A tryptophan sits in the middle of this binding site, on a strand flanked by arginines. It belongs to a PilZ domain-containing protein from an unclassified Sphingomonas, and the binder facing it is a nanobody. Every structure and binding effect here is a computer prediction, not a measurement.

Target sequence: MNTAGLRTSIDDRSEPRIDVIHRTRLTGADGVDRLVTVVNVSARGLMVRVEGDHAEGDCVQIILPRVGKVAAQVRWSLGGRIGCRLDRMIGMSDYHAILQAMRRA

Starting nanobody: QVQLQESGGGLVQPGGSLRLSCAASGLTEPVFATSWYRQAPGKERELVATTFTEGGTTQYADSVKGRFTISRDNAKNTVSLQMNSLKPEDTAVYYCNLMFSIDGDAYRYWGQGTQVTVSS

Backbone model:
Amino acid sequence: MNTAGLRTSIDDRSEPRIDVIHRTRLTGADGVDRLVTVVNVSARGLMVRVEGDHAEGDCVQIILPRVGKVAAQVRWSLGGRIGCRLDRMIGMSDYHAILQAMRRA
Amino acid sequence: QVQLQESGGGLVQPGGSLRLSCAASGLTEPVFATSWYRQAPGKERELVATTFTEGGTTQYADSVKGRFTISRDNAKNTVSLQMNSLKPEDTAVYYCNLMFSIDGDAYRYWGQGTQVTVSS
Repeated sequence: MNTAGLRTSIDDRSEPRIDVIHRTRLTGADGVDRLVTVVNVSARGLMVRVEGDHAEGDCVQIILPRVGKVAAQVRWSLGGRIGCRLDRMIGMSDYHAILQAMRRA
Repeated sequence: QVQLQESGGGLVQPGGSLRLSCAASGLTEPVFATSWYRQAPGKERELVATTFTEGGTTQYADSVKGRFTISRDNAKNTVSLQMNSLKPEDTAVYYCNLMFSIDGDAYRYWGQGTQVTVSS
């Protein structure tokens, strides 16, 4: 996150990502839809638990609350988890709405 | 700057045990995963075990499952690999790997490696 100075004024720690448990669908580079679990989210990235092989560089699409299907690229894969960098950063208003929707189970 | 210090390698007879340790310092972000990899002469580096900070989940390569145990001591910022029932094919340099993920990207740090030799 480029705006580290926009965190809380008492504590300058960066909190760029939130741990979640959100089930949704991911379309892999093979075009196949899979039920997946988003386990970490930030305005620019996702960590997803998913079955199957997903290679670094694969383009995927993931359904998120409020904003719908978003495009991302797989940046790493480890232990049935993948890190995905979103093609476009989620705006702050949408990001907060996404987090609220994910917490309201 | 993140630094990793590995220890615990050595020479051991088949059936013996070793405990590897990986101590991390200089962390400025939460670690997502700590892994042990190994590389035998003439072979590619292979994943041996991983512990994930989220939920404390662990995973193992099939070749070591049931014999090796990865564990974390958060108070000491240390991850260990208990290796039991060692076999000659476990001979390799063992590397500690720290990974954290920021905005979907991975950032990885490697230790220098510690030699494990299993020989009669």

Numbering runs sequentially along each chain, without an antibody scheme. The nanobody's CDR3 loop lies against that tryptophan, target Trp76, while CDR2 meets target Leu78, Gly79 and Arg81. Each design mutates the best nanobody so far, called the parent sequence. Mutated residues are always the binder's, and the residues they touch are the target's.

Binder Phe52 rests on Leu78 and Arg81, and Asp105 forms salt bridges with Arg75 and Arg85. Which way would binding move with Phe52 to Leu and Asp105 to Glu?

Result: Upward, by prediction, and this becomes the parent sequence. Leu52 only grazes Gly79, while Glu105 keeps both bridges and adds packing against Arg85. The longer acid may fit the arginine pair better, though either mutation could be responsible.

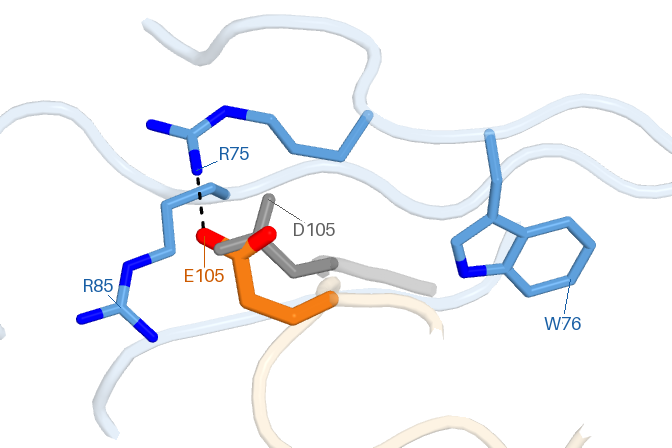
Asp105 to Glu beside target Arg75, Trp76 and Arg85, with the old side chain gray, the new one orange and the target blue. Here and below, any dashes link polar atoms that lie close in one sampled model; the description keeps to bonds found in a majority of the models.

Gln59 hydrogen-bonds to the Gly79 backbone, and Glu105 holds both arginines. Would Gln59 to Tyr and Glu105 to Val make a stronger or weaker binder?

Result: Much weaker, as modelled. Tyr59 keeps the hydrogen bond, but Val105 cannot form salt bridges, and the nanobody shifts. The lost charge is the likely cost.

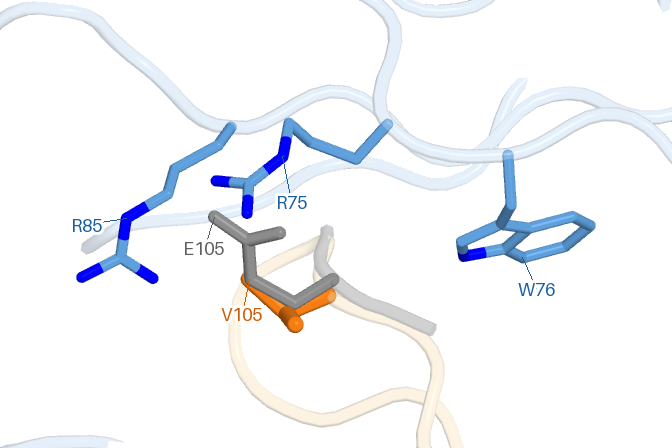
Glu105 to Val beside target Arg75, Trp76 and Arg85.

Ser101 and Ala106 both lie against Trp76, the serine also hydrogen-bonding to it. How would binding shift with Ser101 to Arg and Ala106 to Ile?

Result: It is predicted to weaken sharply. No reliable binding geometry emerges, so crowding around the tryptophan is only a guess.

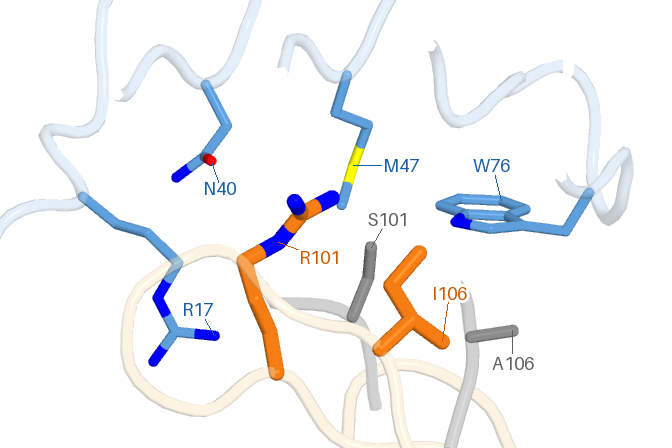
Ser101 to Arg and Ala106 to Ile, laid onto the parent's pose near target Arg17, Met47 and Trp76.

Glu29 pairs with Arg17 and touches Leu6, while Leu52 brushes Gly79. What is the impact of Glu29 to Met and Leu52 to Pro?

Result: Predicted binding falls steeply. Neither new residue holds a contact, the pose moves, and binder Gln59 loses its hydrogen bond. Removing a salt bridge may hurt, and proline may distort CDR2.

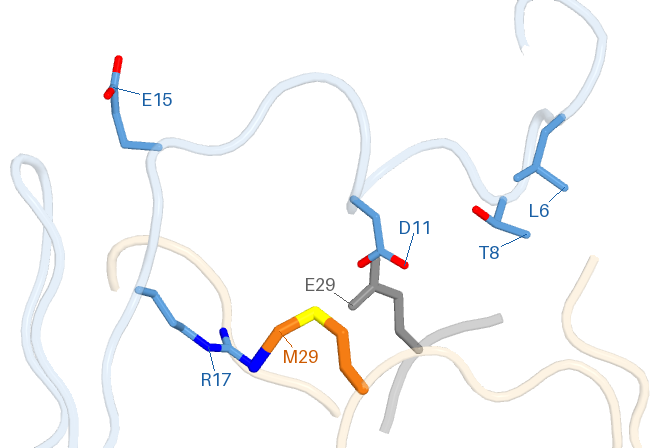
Glu29 to Met near target Leu6 and Arg17.

Thr57 has no stable partner, and Ile102 just reaches Arg17. Where would Thr57 to Ile and Ile102 to Tyr take binding?

Result: Upward in the model, and both mutations carry forward. In an adjusted pose, Ile57 skims Arg81, while Tyr102 leans on Arg13 and hydrogen-bonds to the Glu15 backbone. Tyrosine's ring and hydroxyl plausibly help, but its share is not isolated.

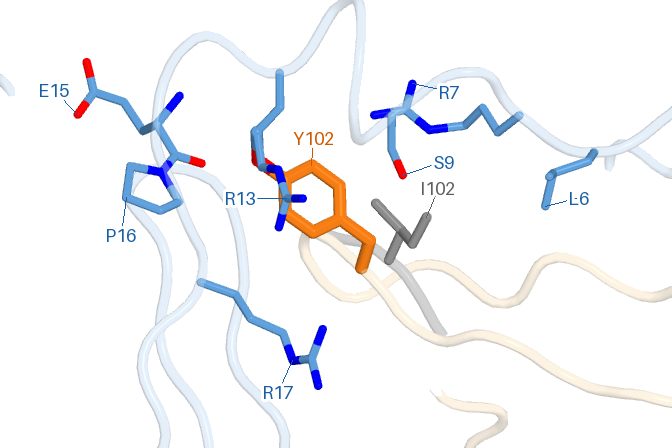
Ile102 to Tyr near target Arg13, Glu15 and Arg17.

Leu52 now sits against Arg81, and Tyr109 against Leu6. Is the binder stronger or weaker with Leu52 to Trp and Tyr109 to Thr?

Result: Far weaker, by prediction. Thr109 hardly reaches Asn2. Trp52 contacts Trp76, Leu78 and Arg81, but the pose changes and binder Phe32 leaves Trp76 and Arg81. The big ring may be displacing its neighbour.

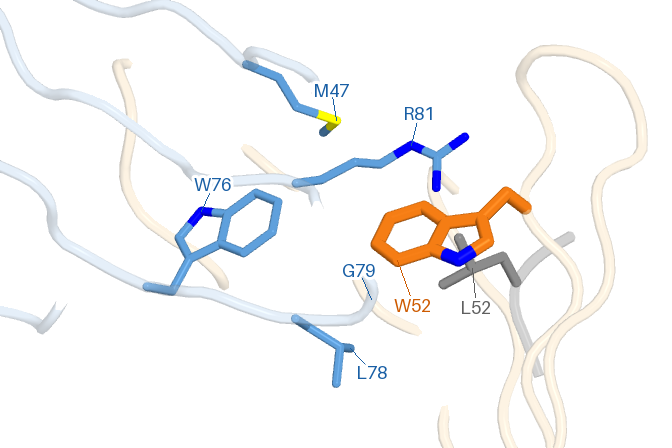
Leu52 to Trp among target Trp76, Leu78 and Arg81.

Val31 and Thr34 make no lasting contact, Phe100 touches Leu6, and Ser101 bonds to Trp76. How would binding respond to Val31 to Pro, Thr34 to Met, Phe100 to Trp and Ser101 to Thr?

Result: It is expected to strengthen, and all four join the parent sequence. Only Thr101 steadily touches the target, keeping Trp76 and adding a backbone hydrogen bond to Arg17. Binder Met99 also gains Leu78, although Tyr102 leaves Arg13. Together, the mutations may seat CDR3 better.

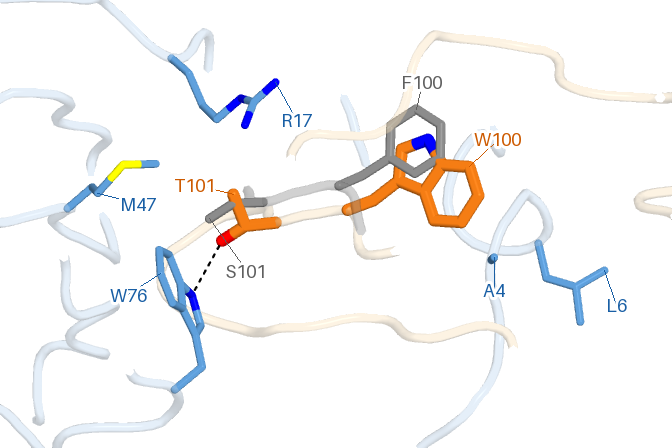
Ser101 to Thr and Phe100 to Trp near target Leu6, Arg17 and Trp76.

Leu52 meets Arg81, Trp100 has no firm partner, Thr101 holds Arg17 and Trp76, and Tyr102 grazes Arg7 and Arg17. What do Leu52 to Phe, Trp100 to Leu, Thr101 to Tyr and Tyr102 to Ile do to binding?

Result: Computed binding drops sharply, and the nanobody cannot be placed with confidence. No contacts explain this, but as with arginine earlier, position 101 may lack room for a large side chain.

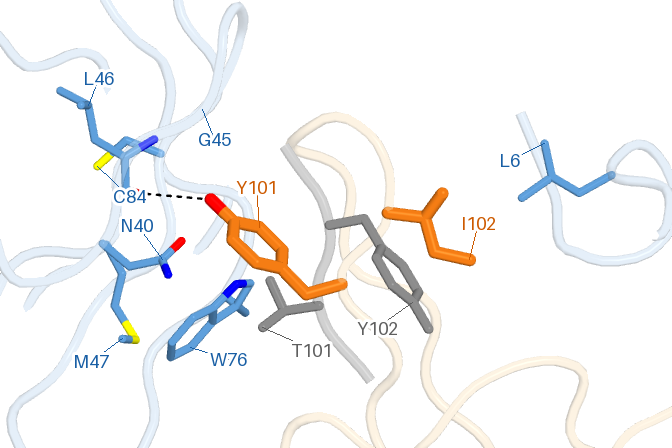
Thr101 to Tyr and Tyr102 to Ile near target Asn40, Met47 and Trp76.

Asp103 lies against Arg44 and hydrogen-bonds to Ser42 and, through its backbone, Arg85. Tyr107 touches Met1. Which way does binding go with Asp103 to Tyr and Tyr107 to Asp?

Result: Far downward, as predicted. Tyr103 packs more widely but makes neither hydrogen bond, and Asp107 finds no partner. Packing seems a poor substitute for polar contacts here.

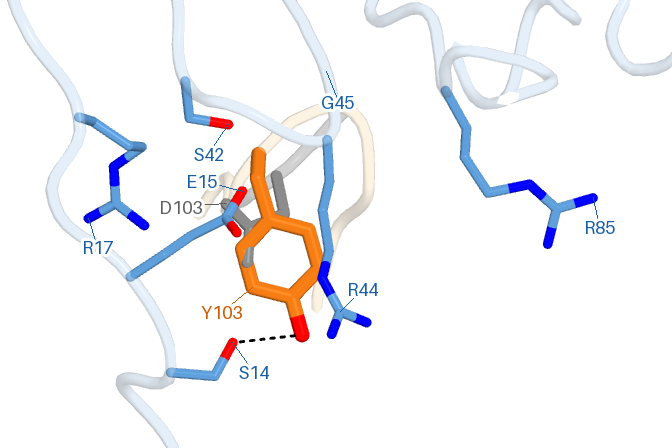
Asp103 to Tyr near target Ser14, Glu15, Ser42 and Arg44.

Thr50 rests on Leu78, Ile57 brushes Gly79 and Arg81, and Thr101 and Ala106 touch Trp76. Would Thr50 to Tyr, Ile57 to His, Thr101 to Ser and Ala106 to Val bind more strongly or more weakly?

Result: Much more weakly in the model. Tyr50, His57 and Val106 add packing, but the pose shifts and binder residues 101 and 104 lose their hydrogen bonds to Trp76. Serine made that bond in earlier designs, so added bulk elsewhere is a likelier cause.

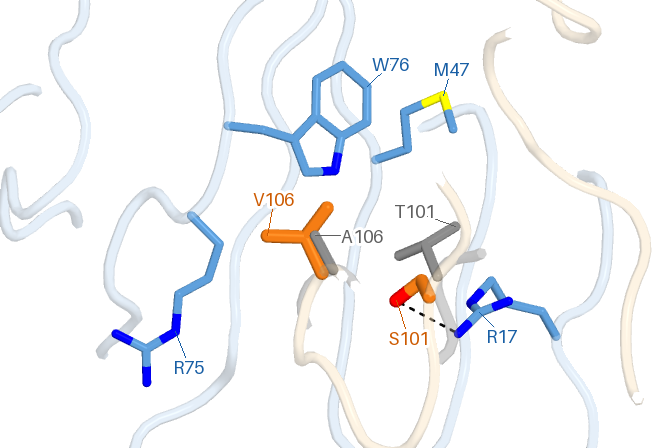
Thr101 to Ser and Ala106 to Val near target Arg17, Arg75 and Trp76.

Phe32 covers Met47 and Trp76, while Thr101 bonds to Arg17 and Trp76. How would binding shift with Phe32 to His and Thr101 to Asn?

Result: Predicted binding stays about level, and the parent sequence is kept. His32 disengages, but Asn101 packs against Met47 and Trp76 and retains the tryptophan hydrogen bond. This, and a new salt bridge from binder Glu54 to Arg49, may offset the losses.

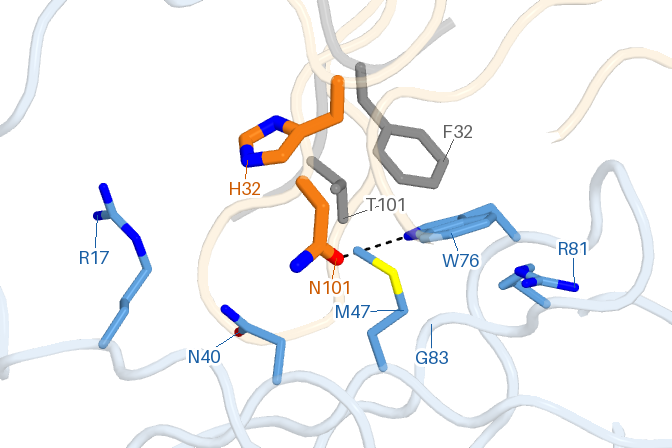
Thr101 to Asn and Phe32 to His near target Met47 and Trp76.

Asp103 still engages Ser42, Arg44 and Arg85, and Arg108 skims Thr3. What is the effect of Asp103 to Glu and Arg108 to Thr?

Result: Modelled binding decreases. Thr108 grazes Asn2. Glu103 gains a salt bridge to Arg85 but gives up Ser42, and Thr101 loses its bond to Trp76. Length seems to matter here as well as charge.

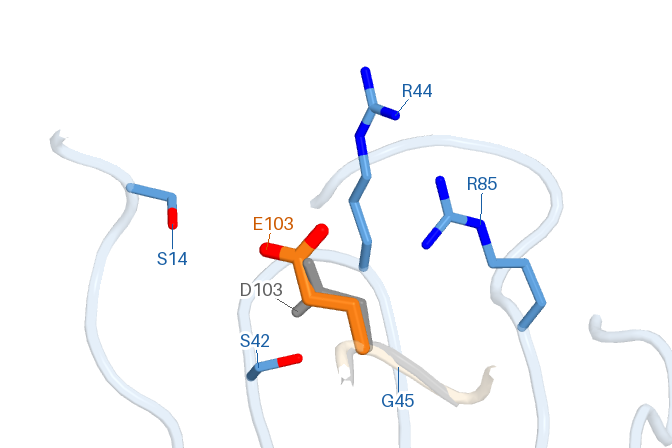
Asp103 to Glu near target Ser42, Arg44 and Arg85.

Ser35 lightly touches Leu78, and Asp103 has its bonds to Ser42 and Arg85. Where would binding head with Ser35 to Thr and Asp103 to Phe?

Result: Steeply downward, by prediction. Thr35 behaves like the serine, whereas Phe103 trades both hydrogen bonds for packing against Glu15 and Ser42. Thr101 again loses its Trp76 bond, suggesting that Asp103 helps position the loop.

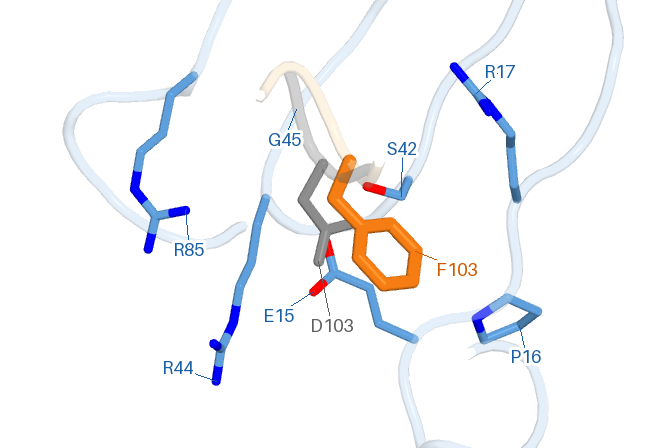
Asp103 to Phe near target Glu15, Ser42 and Arg85.

Glu54 sits near the similarly charged Asp19, and Ala106 lies on Trp76. Would Glu54 to Leu and Ala106 to Thr give a stronger or weaker binder?

Result: A far weaker one, as computed. Leu54 removes the charge repulsion but finds no partner. Thr106 stays on Trp76, yet Thr101 loses hold of that ring, perhaps because a branched residue at 106 crowds the loop.

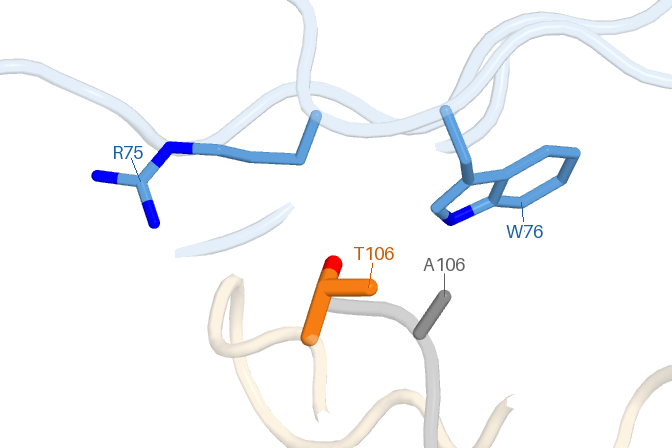
Ala106 to Thr beside target Arg75 and Trp76.

Leu52 contacts Arg81, and Met99 spans Trp76 and Leu78. How would binding change with Leu52 to Phe and Met99 to Gln?

Result: It is expected to weaken greatly. Phe52 moves onto Leu78 and Gly79, while Gln99 scarcely reaches Trp76 or Leu78. A polar amide probably suits this greasy patch less well than methionine.

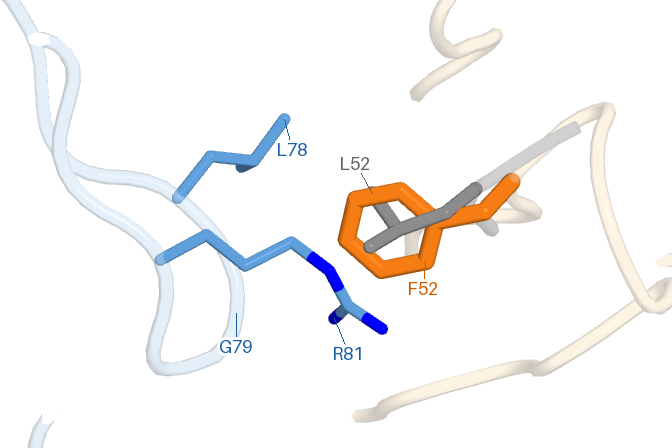
Leu52 to Phe near target Leu78, Gly79 and Arg81.

Phe32 touches Met47 and Trp76, Leu52 meets Arg81, Glu105 bridges Arg75 and Arg85, and Tyr109 now has no stable contact. What follows from Phe32 to Trp, Leu52 to Gly, Glu105 to Gly and Tyr109 to Phe?

Result: Predicted binding decreases sharply. Trp32 adds Leu78 and Arg81 in a shifted pose, while Gly52 and Phe109 hold nothing. Gly105 bonds to Trp76 through its backbone, but both salt bridges vanish, as do the Trp76 bonds from Thr101 and Gly104. Those losses likely outweigh the gains.

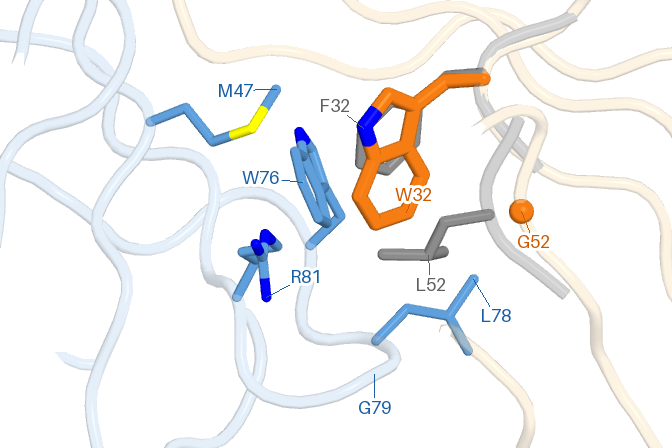
Phe32 to Trp and Leu52 to Gly near target Met47, Trp76, Leu78 and Arg81.

The best design is therefore the seventh, predicted to bind far better than the start, with a confidently modelled interface. It carries Pro31, Met34, Leu52, Ile57, Trp100, Thr101, Tyr102 and Glu105.

Final nanobody: QVQLQESGGGLVQPGGSLRLSCAASGLTEPPFAMSWYRQAPGKERELVATTLTEGGITQYADSVKGRFTISRDNAKNTVSLQMNSLKPEDTAVYYCNLMWTYDGEAYRYWGQGTQVTVSS

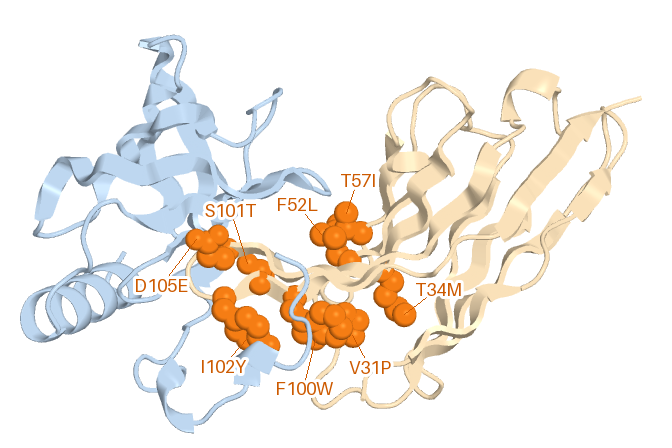
The final complex, with the target pale blue, the binder pale orange and side chains that differ from the start as orange spheres.

Since mutations always came in groups, each position's preference is an inference. The predictions favor a CDR3 fitted closely around target Trp76: hydrophobic Met99, a compact hydrogen-bonding residue such as Thr at 101, the backbone of Gly104, and a small Ala106. Beside these they favor two acids, a short Asp103 for target Ser42 and Arg44, and Glu105 for target Arg75 and Arg85. In CDR2 they favor a medium-sized Leu52 against target Arg81.

They disfavor large side chains at 101, aromatic rings at 103, loss of charge at 105 and branching at 106. Extra packing tends not to pay when it costs the hydrogen bonds and salt bridges around the target's tryptophan.